Minibinder substitutions against a Nonomuraea anti-sigma factor antagonist

The target is an anti-sigma factor antagonist from Nonomuraea.

Target sequence: MMSAGETPAPAPLRLTSSTAGDIAVITVEGVLDATTRQQFADHLDQAGTSIILDLAGAVFMDSRALGLIIHHWQASQAAGGKFALIGVDYRRAKIMWITGLAKVLPLYDDLDAALAALA

Starting binder sequence: SLEKKLELIKILLKHFGYDPEESLKDLKPYFKIMAKEQGETFEEYVSELSVEQVKKHVKDPEAMEEFKKLN

Folding the sequences together gives this model.
Amino acid sequence: MMSAGETPAPAPLRLTSSTAGDIAVITVEGVLDATTRQQFADHLDQAGTSIILDLAGAVFMDSRALGLIIHHWQASQAAGGKFALIGVDYRRAKIMWITGLAKVLPLYDDLDAALAALA
Amino acid sequence: SLEKKLELIKILLKHFGYDPEESLKDLKPYFKIMAKEQGETFEEYVSELSVEQVKKHVKDPEAMEEFKKLN
């Protein structure tokens, strides 16, 4: 007999937020693609003007997700806020290297490095 | 030529599992933005990007041969 309360499959994207001072720290787990784009966009829209985006758990990102990251980086700079990416792994986020994002955006190994650079 | 260098970027995109035509269409506006942030023309940015990607990240001999033809 099939259970009426069957546990749903894990979500393809999980976003969590914390703060470090006045900076929103957003942790990404899963896939950043067209099926998760709105969830990602909504979360970034709520984060305010200073953002650290932790991509260590991102297993894939497409060109549209990269566009959202660039949009919020530009918005952060325009507002005088702080912006950083941490935990970016070449093997999992190749689009960022294909696009040259590493030349433009402040990338750091981990949260401590990002906080030190942004201080 | 710019057109040949964009074709190399498509080869790289396909190699890494992306749809090359749709991804390039989505990426071109960002290449222009990133070129401006680096103080470069769009063509300079794309040229440097294609060279860097071939040298650092692509192990495909076909991509290396295509890159050599562009130089």

Every structure and outcome here is a computed prediction about the interface, not a laboratory measurement.

1. Binding-wise, the p.Gln53Asn mutant is predicted to be essentially unchanged from the starting binder. Gln53, in binder helix 3, hydrogen-bonds to the backbone of target Trp97 and touches target Ile98. The shorter asparagine still touches Ile98 and bonds to its backbone instead, which may be an even trade. Binder Tyr18 and Leu27 lose contact with target Ile98 and Ile95, respectively. The starting binder remains the incumbent, the best design so far.

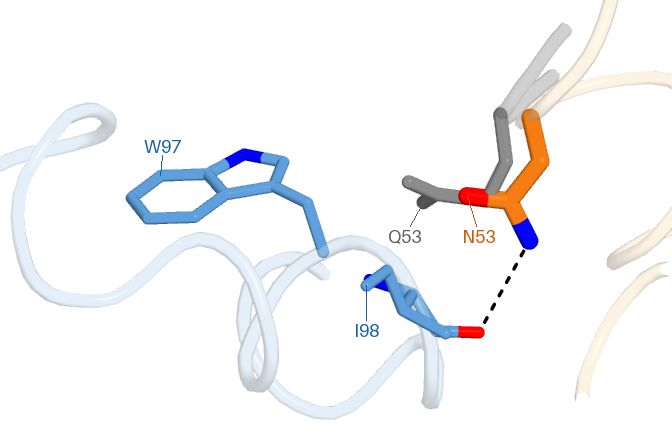
Binder p.Gln53Asn beside target Trp97 and Ile98, with the old side chain gray, the new one orange and target residues blue. Here and below, any dashes link polar atoms that lie close in one sampled model; the description keeps to bonds found in a majority of the models.

2. In the prediction, p.Phe31Met appears highly beneficial to binding. Phe31, in binder helix 2, rests against target Thr99, while methionine also reaches target Leu101. Binder Leu27 trades Thr99 for Leu101, binder Tyr30 gains target Gln74, and binder Tyr45 adds a hydrogen bond to the backbone of target Gly100. A flexible nonpolar chain may let this region settle more closely than a rigid ring allows. This mutant becomes the incumbent.

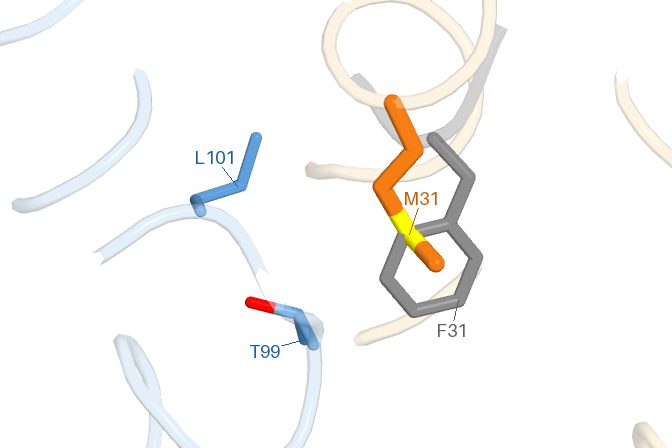
Binder p.Phe31Met with target Thr99 and Leu101.

3. In the presence of p.Tyr30Leu, modelled binding to the target appears diminished. Tyr30, in binder helix 2, lies along target Gly67, Ile70 and Gln74 and hydrogen-bonds to the Gly67 backbone. Leucine picks up target Leu66 and Leu101 but gives up Gln74 and has no hydroxyl for the bond. Among other shifts, binder Tyr18 loses its bond to the backbone of target Ile95. The added nonpolar contact apparently cannot repay these losses, and Tyr30 stays.

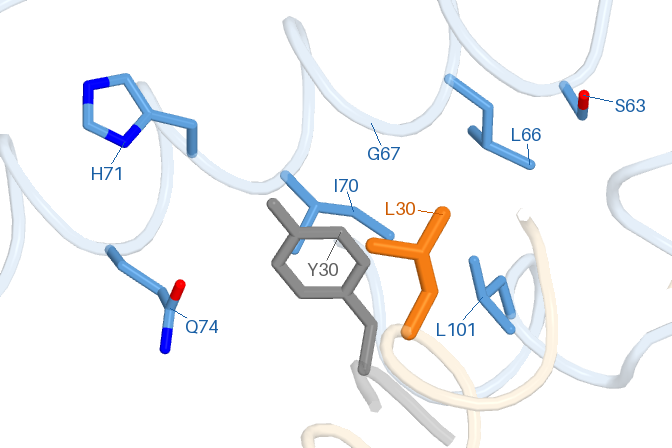
Binder p.Tyr30Leu among target Leu66, Gly67, Ile70, Gln74 and Leu101.

4. Binding-wise, the p.Tyr45Trp mutant is computed to be about level with the incumbent. Tyr45, in binder helix 3, touches target Gly100 and hydrogen-bonds to the target backbone at Thr99 and Gly100. Tryptophan keeps the Thr99 bond and spreads its larger ring over target Gly100, Leu101 and Val104. Broader coverage plausibly offsets the lost Gly100 bond. The incumbent is retained.

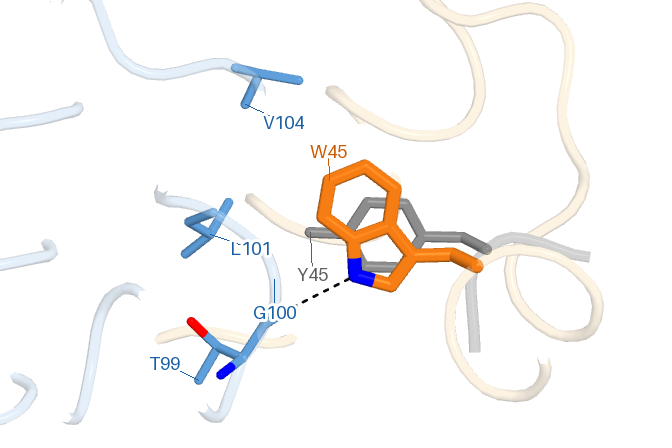
Binder p.Tyr45Trp against target Thr99, Gly100, Leu101 and Val104.

5. Together, p.Leu27Phe and p.Ile33Val appear severely detrimental to predicted binding. Both lie in binder helix 2, where residue 33 only grazes target Gln74 in either form. Leu27 sits among target Ser63, Leu66, Ile95 and Leu101; phenylalanine leaves Ser63 and adds target Ile70 and Thr99. Meanwhile binder Tyr18, Asp26 and Met31 lose their packing against target Phe60, Ser63 and Leu101, respectively. The ring may wedge its neighbours away, though neither substitution is tested alone. Both are dropped.

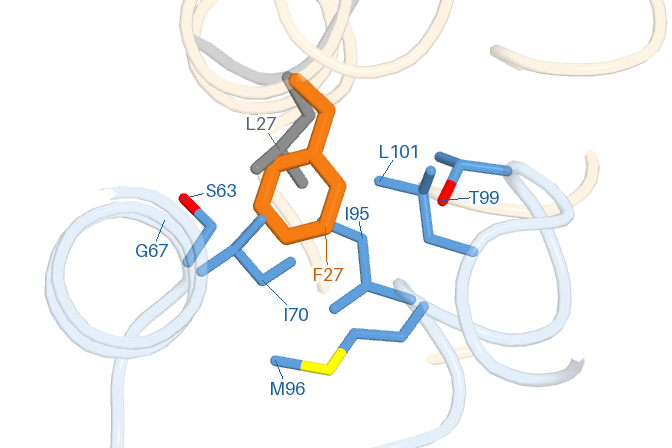
Binder p.Leu27Phe among target Ser63, Ile70, Ile95, Thr99 and Leu101.

6. In the presence of p.Leu27Ala and p.Tyr30Leu, computed binding appears greatly diminished. Binder Ala27 touches only target Thr99, abandoning the partners of leucine, and binder Leu30 again lacks the bond to target Gly67 and the contact with target Gln74. The drop exceeds that of p.Tyr30Leu alone, suggesting that alanine's methyl group leaves a largely nonpolar site underfilled. Neither substitution is kept.

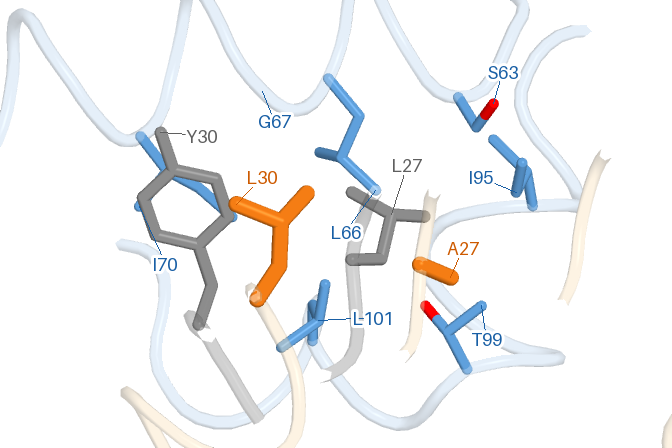
Binder p.Leu27Ala and p.Tyr30Leu with target Ser63, Leu66, Gly67, Ile70, Ile95, Thr99 and Leu101.

7. Binding-wise, the p.Gln53Asn mutant, now made on the Met31 incumbent, is predicted to be about unchanged. The hydrogen bond again moves from the backbone of target Trp97 to that of target Ile98. This stretch seems to offer a partner to an amide of either length. The binder keeps Gln53.

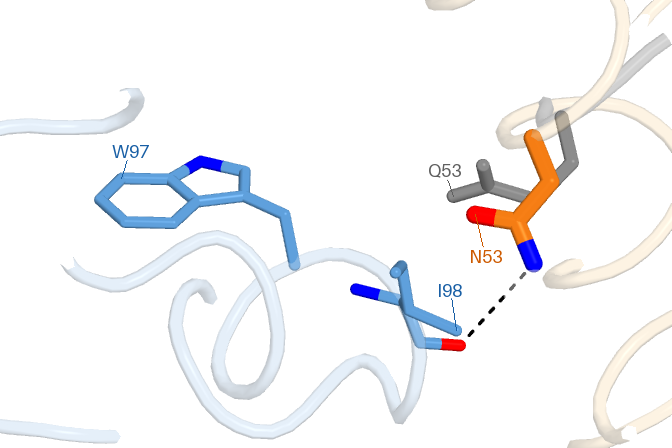
Binder p.Gln53Asn next to target Trp97 and Ile98.

8. The substitution p.Val58Ser appears beneficial to modelled binding. Residue 58 lies in a binder loop, and neither valine nor serine makes a lasting contact with the target, so the contacts do not explain the gain. A small polar residue might suit the loop's shape or exposure better, but that is conjecture. This mutant becomes the incumbent, carrying Met31 and Ser58.

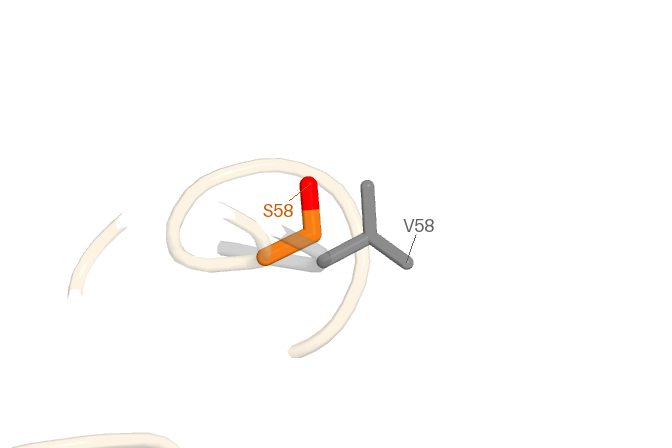
Binder p.Val58Ser, with no target residue near enough to be drawn.

9. In the presence of p.Leu12Ile and p.Glu52Ala, predicted binding appears unaffected. In binder helix 1, isoleucine meets target Ile98 as Leu12 does. In binder helix 3, alanine removes the salt bridge from Glu52 to target Lys103, and binder Leu49 loses touch with target Gly100. The bridge may be worth little, as is common when water competes for the charges, although the paired substitutions could mask each other. The incumbent stands.

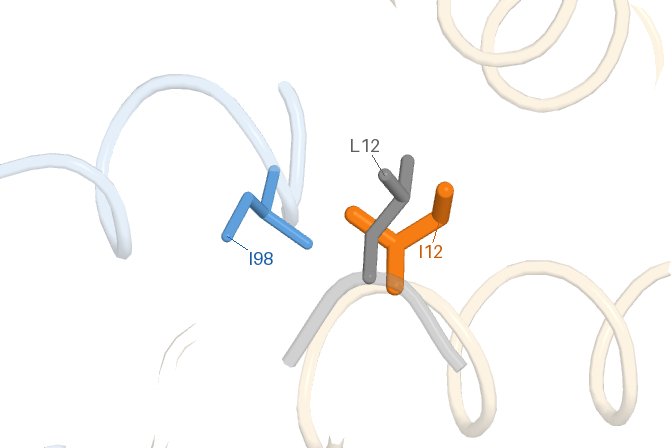
Binder p.Leu12Ile beside target Ile98.

10. Binding-wise, the mutant with p.Leu13Phe and p.Lys56Glu is expected to be much the same as the incumbent. Leu13, in binder helix 1, contacts target Ile95 and Ile98, and phenylalanine adds target Thr99. In binder helix 3, Glu56 hydrogen-bonds to target Tyr90, where lysine simply leans against it. Binder Leu27 shifts from target Leu101 to Thr99, and binder Tyr45 and Leu49 no longer rest on target Gly100. Gains and losses may cancel, and neither substitution is carried forward.

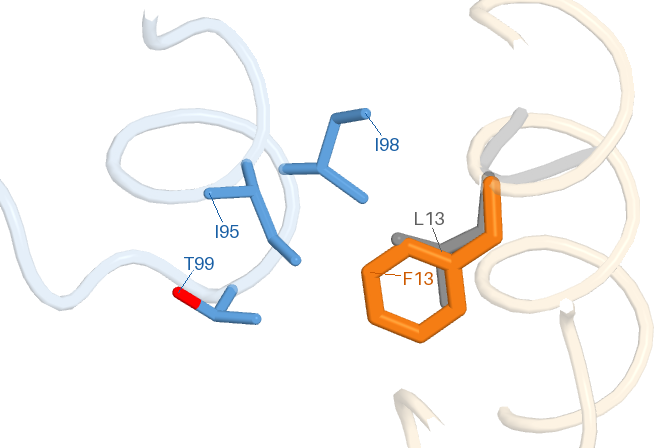
Binder p.Leu13Phe with target Ile95, Ile98 and Thr99.

11. The substitution p.Leu12Gln appears detrimental to computed binding. Glutamine still reaches target Ile98 from binder helix 1, but binder Leu49 loses its own contact with that residue. Since isoleucine is tolerated here in mutant 9, the likely problem is a polar amide placed in a nonpolar cluster, where it sheds water with little in return. Leu12 stays.

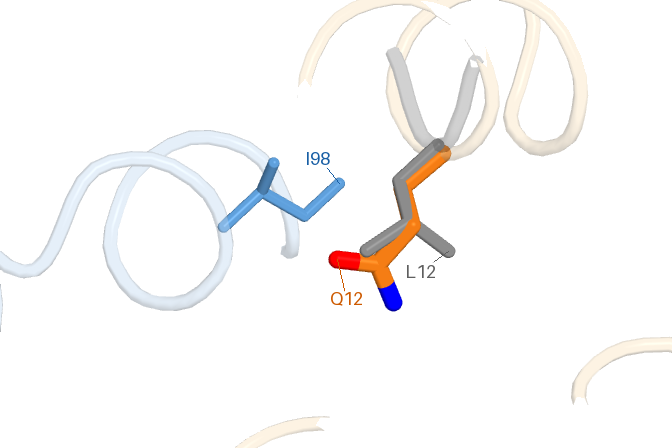
Binder p.Leu12Gln beside target Ile98.

12. In the presence of p.Phe16Ser, modelled binding appears essentially unaffected. Phe16, in binder helix 1, lies against target Lys94 and Ile98, while the much smaller serine keeps only Lys94. The ring seems dispensable, perhaps because binder Leu12 and Leu13 already cover Ile98. The incumbent does not change.

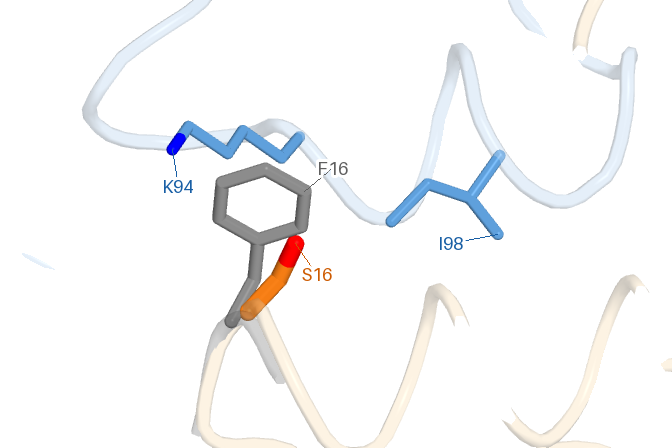
Binder p.Phe16Ser with target Lys94 and Ile98.

13. Binding-wise, the mutant with p.Tyr45Trp and p.Ala63Leu is predicted to be improved. As in mutant 4, binder Trp45 keeps the backbone bond to target Thr99, gives up that to target Gly100, and extends onto target Leu101 and Val104. Binder residue 63, in helix 4, has no persistent target contact in either form, though leucine might firm up the fold. Tryptophan alone is neutral before Ser58 is present, and Leu63 is never tested alone, so the gain cannot be assigned to either. Both enter the new incumbent.

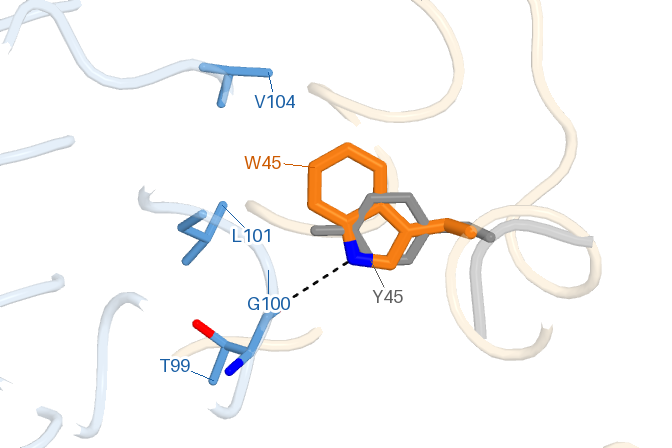
Binder p.Tyr45Trp over target Thr99, Gly100, Leu101 and Val104.

14. On its own, p.Lys56Glu appears inconsequential for predicted binding. As in mutant 10, a hydrogen bond from binder helix 3 to target Tyr90 replaces the lysine's packing against that residue. Tolerance of a charge reversal suggests that the sign of the charge matters little here. Lys56 is retained.

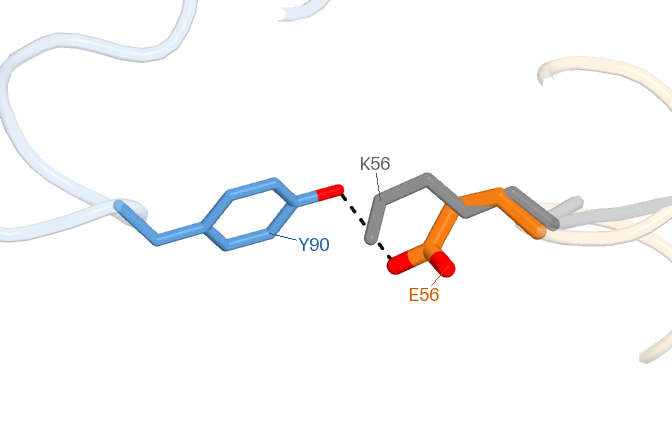
Binder p.Lys56Glu next to target Tyr90.

15. In the presence of p.Ile9Leu, computed binding appears unaffected. Residue 9, in binder helix 1, only brushes target Ile98 as either isomer. With size and nonpolar character preserved at so marginal a contact, the interface probably has little to respond to. The incumbent stays.

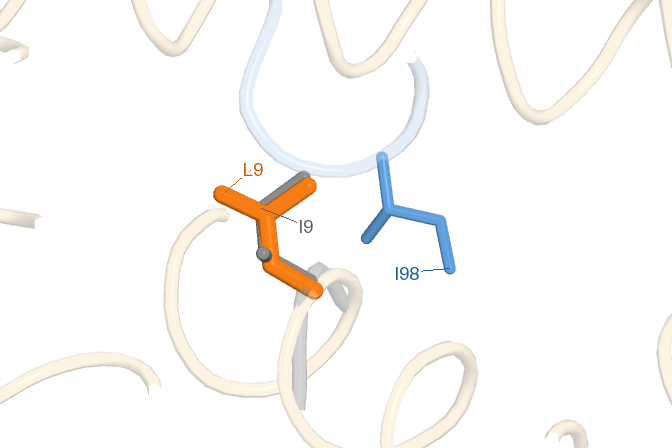
Binder p.Ile9Leu near target Ile98.

16. Together, p.Gln53Val and p.Lys56Met appear detrimental to modelled binding. In binder helix 3, Val53 cannot make glutamine's hydrogen bond to the backbone of target Trp97, and it only skims that residue and target Ile98. Binder Met56 keeps target Tyr90 and adds Trp97. Binder His57 gains a hydrogen bond to Tyr90, while binder Leu13 loses target Ile95. The missing backbone bond is a plausible cause, since the tolerated asparagine makes a similar one, but the substitutions are not tested separately. Neither is kept.

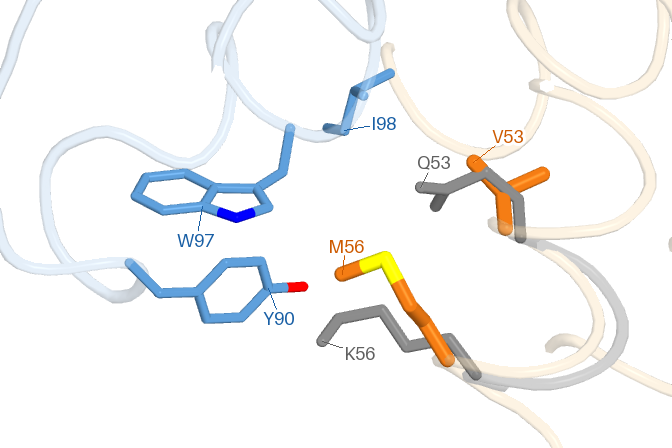
Binder p.Gln53Val and p.Lys56Met with target Tyr90, Trp97 and Ile98.

The best design overall is mutant 13, which carries p.Phe31Met, p.Tyr45Trp, p.Val58Ser and p.Ala63Leu. It is predicted to bind far better than the starting binder, and its interface is modelled with confidence.

Final binder sequence: SLEKKLELIKILLKHFGYDPEESLKDLKPYMKIMAKEQGETFEEWVSELSVEQVKKHSKDPELMEEFKKLN

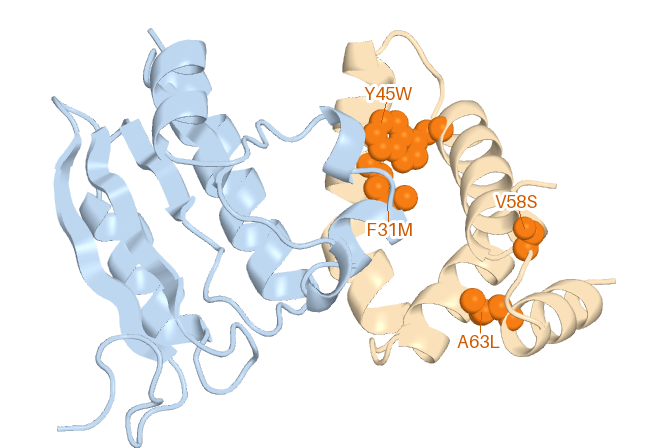
The whole final complex, with the target pale blue, the binder pale orange and the side chains that differ from the start as orange spheres.

The predictions favor a binder that covers the target's largely nonpolar surface from Ile95 to Val104, along with Leu66 and Ile70, while hydrogen-bonding to the exposed backbone. In binder helix 2, they favor leucine at 27, tyrosine at 30 to reach the backbone of target Gly67, and above all flexible methionine over phenylalanine at 31. Around target Ile98, they favor a nonpolar residue at binder position 12, alongside Leu13 and Leu49. Binder position 45 suits an aromatic hydrogen-bond donor, and 53 suits an amide of either length.

Other binder residues in the final interface are never varied, so their preferences are unknown. Tyr18 bonds to the backbone of target Ile95, Met34 meets target Trp73, Leu101 and Val104, and binder Glu22 and Asp26 form salt bridges with target Arg64. Binder positions 9, 13, 16, 52 and 56 tolerate the substitutions tried. Away from the interface, the predictions favor binder Ser58, as well as Leu63 when paired with Trp45.

They disfavor glutamine at binder position 12 and leucine at 30. On the evidence of paired substitutions, they also argue against enlarging or shrinking Leu27 and against removing the amide at 53. Extra nonpolar contact does not reliably improve predicted binding when it costs a hydrogen bond to the target's backbone.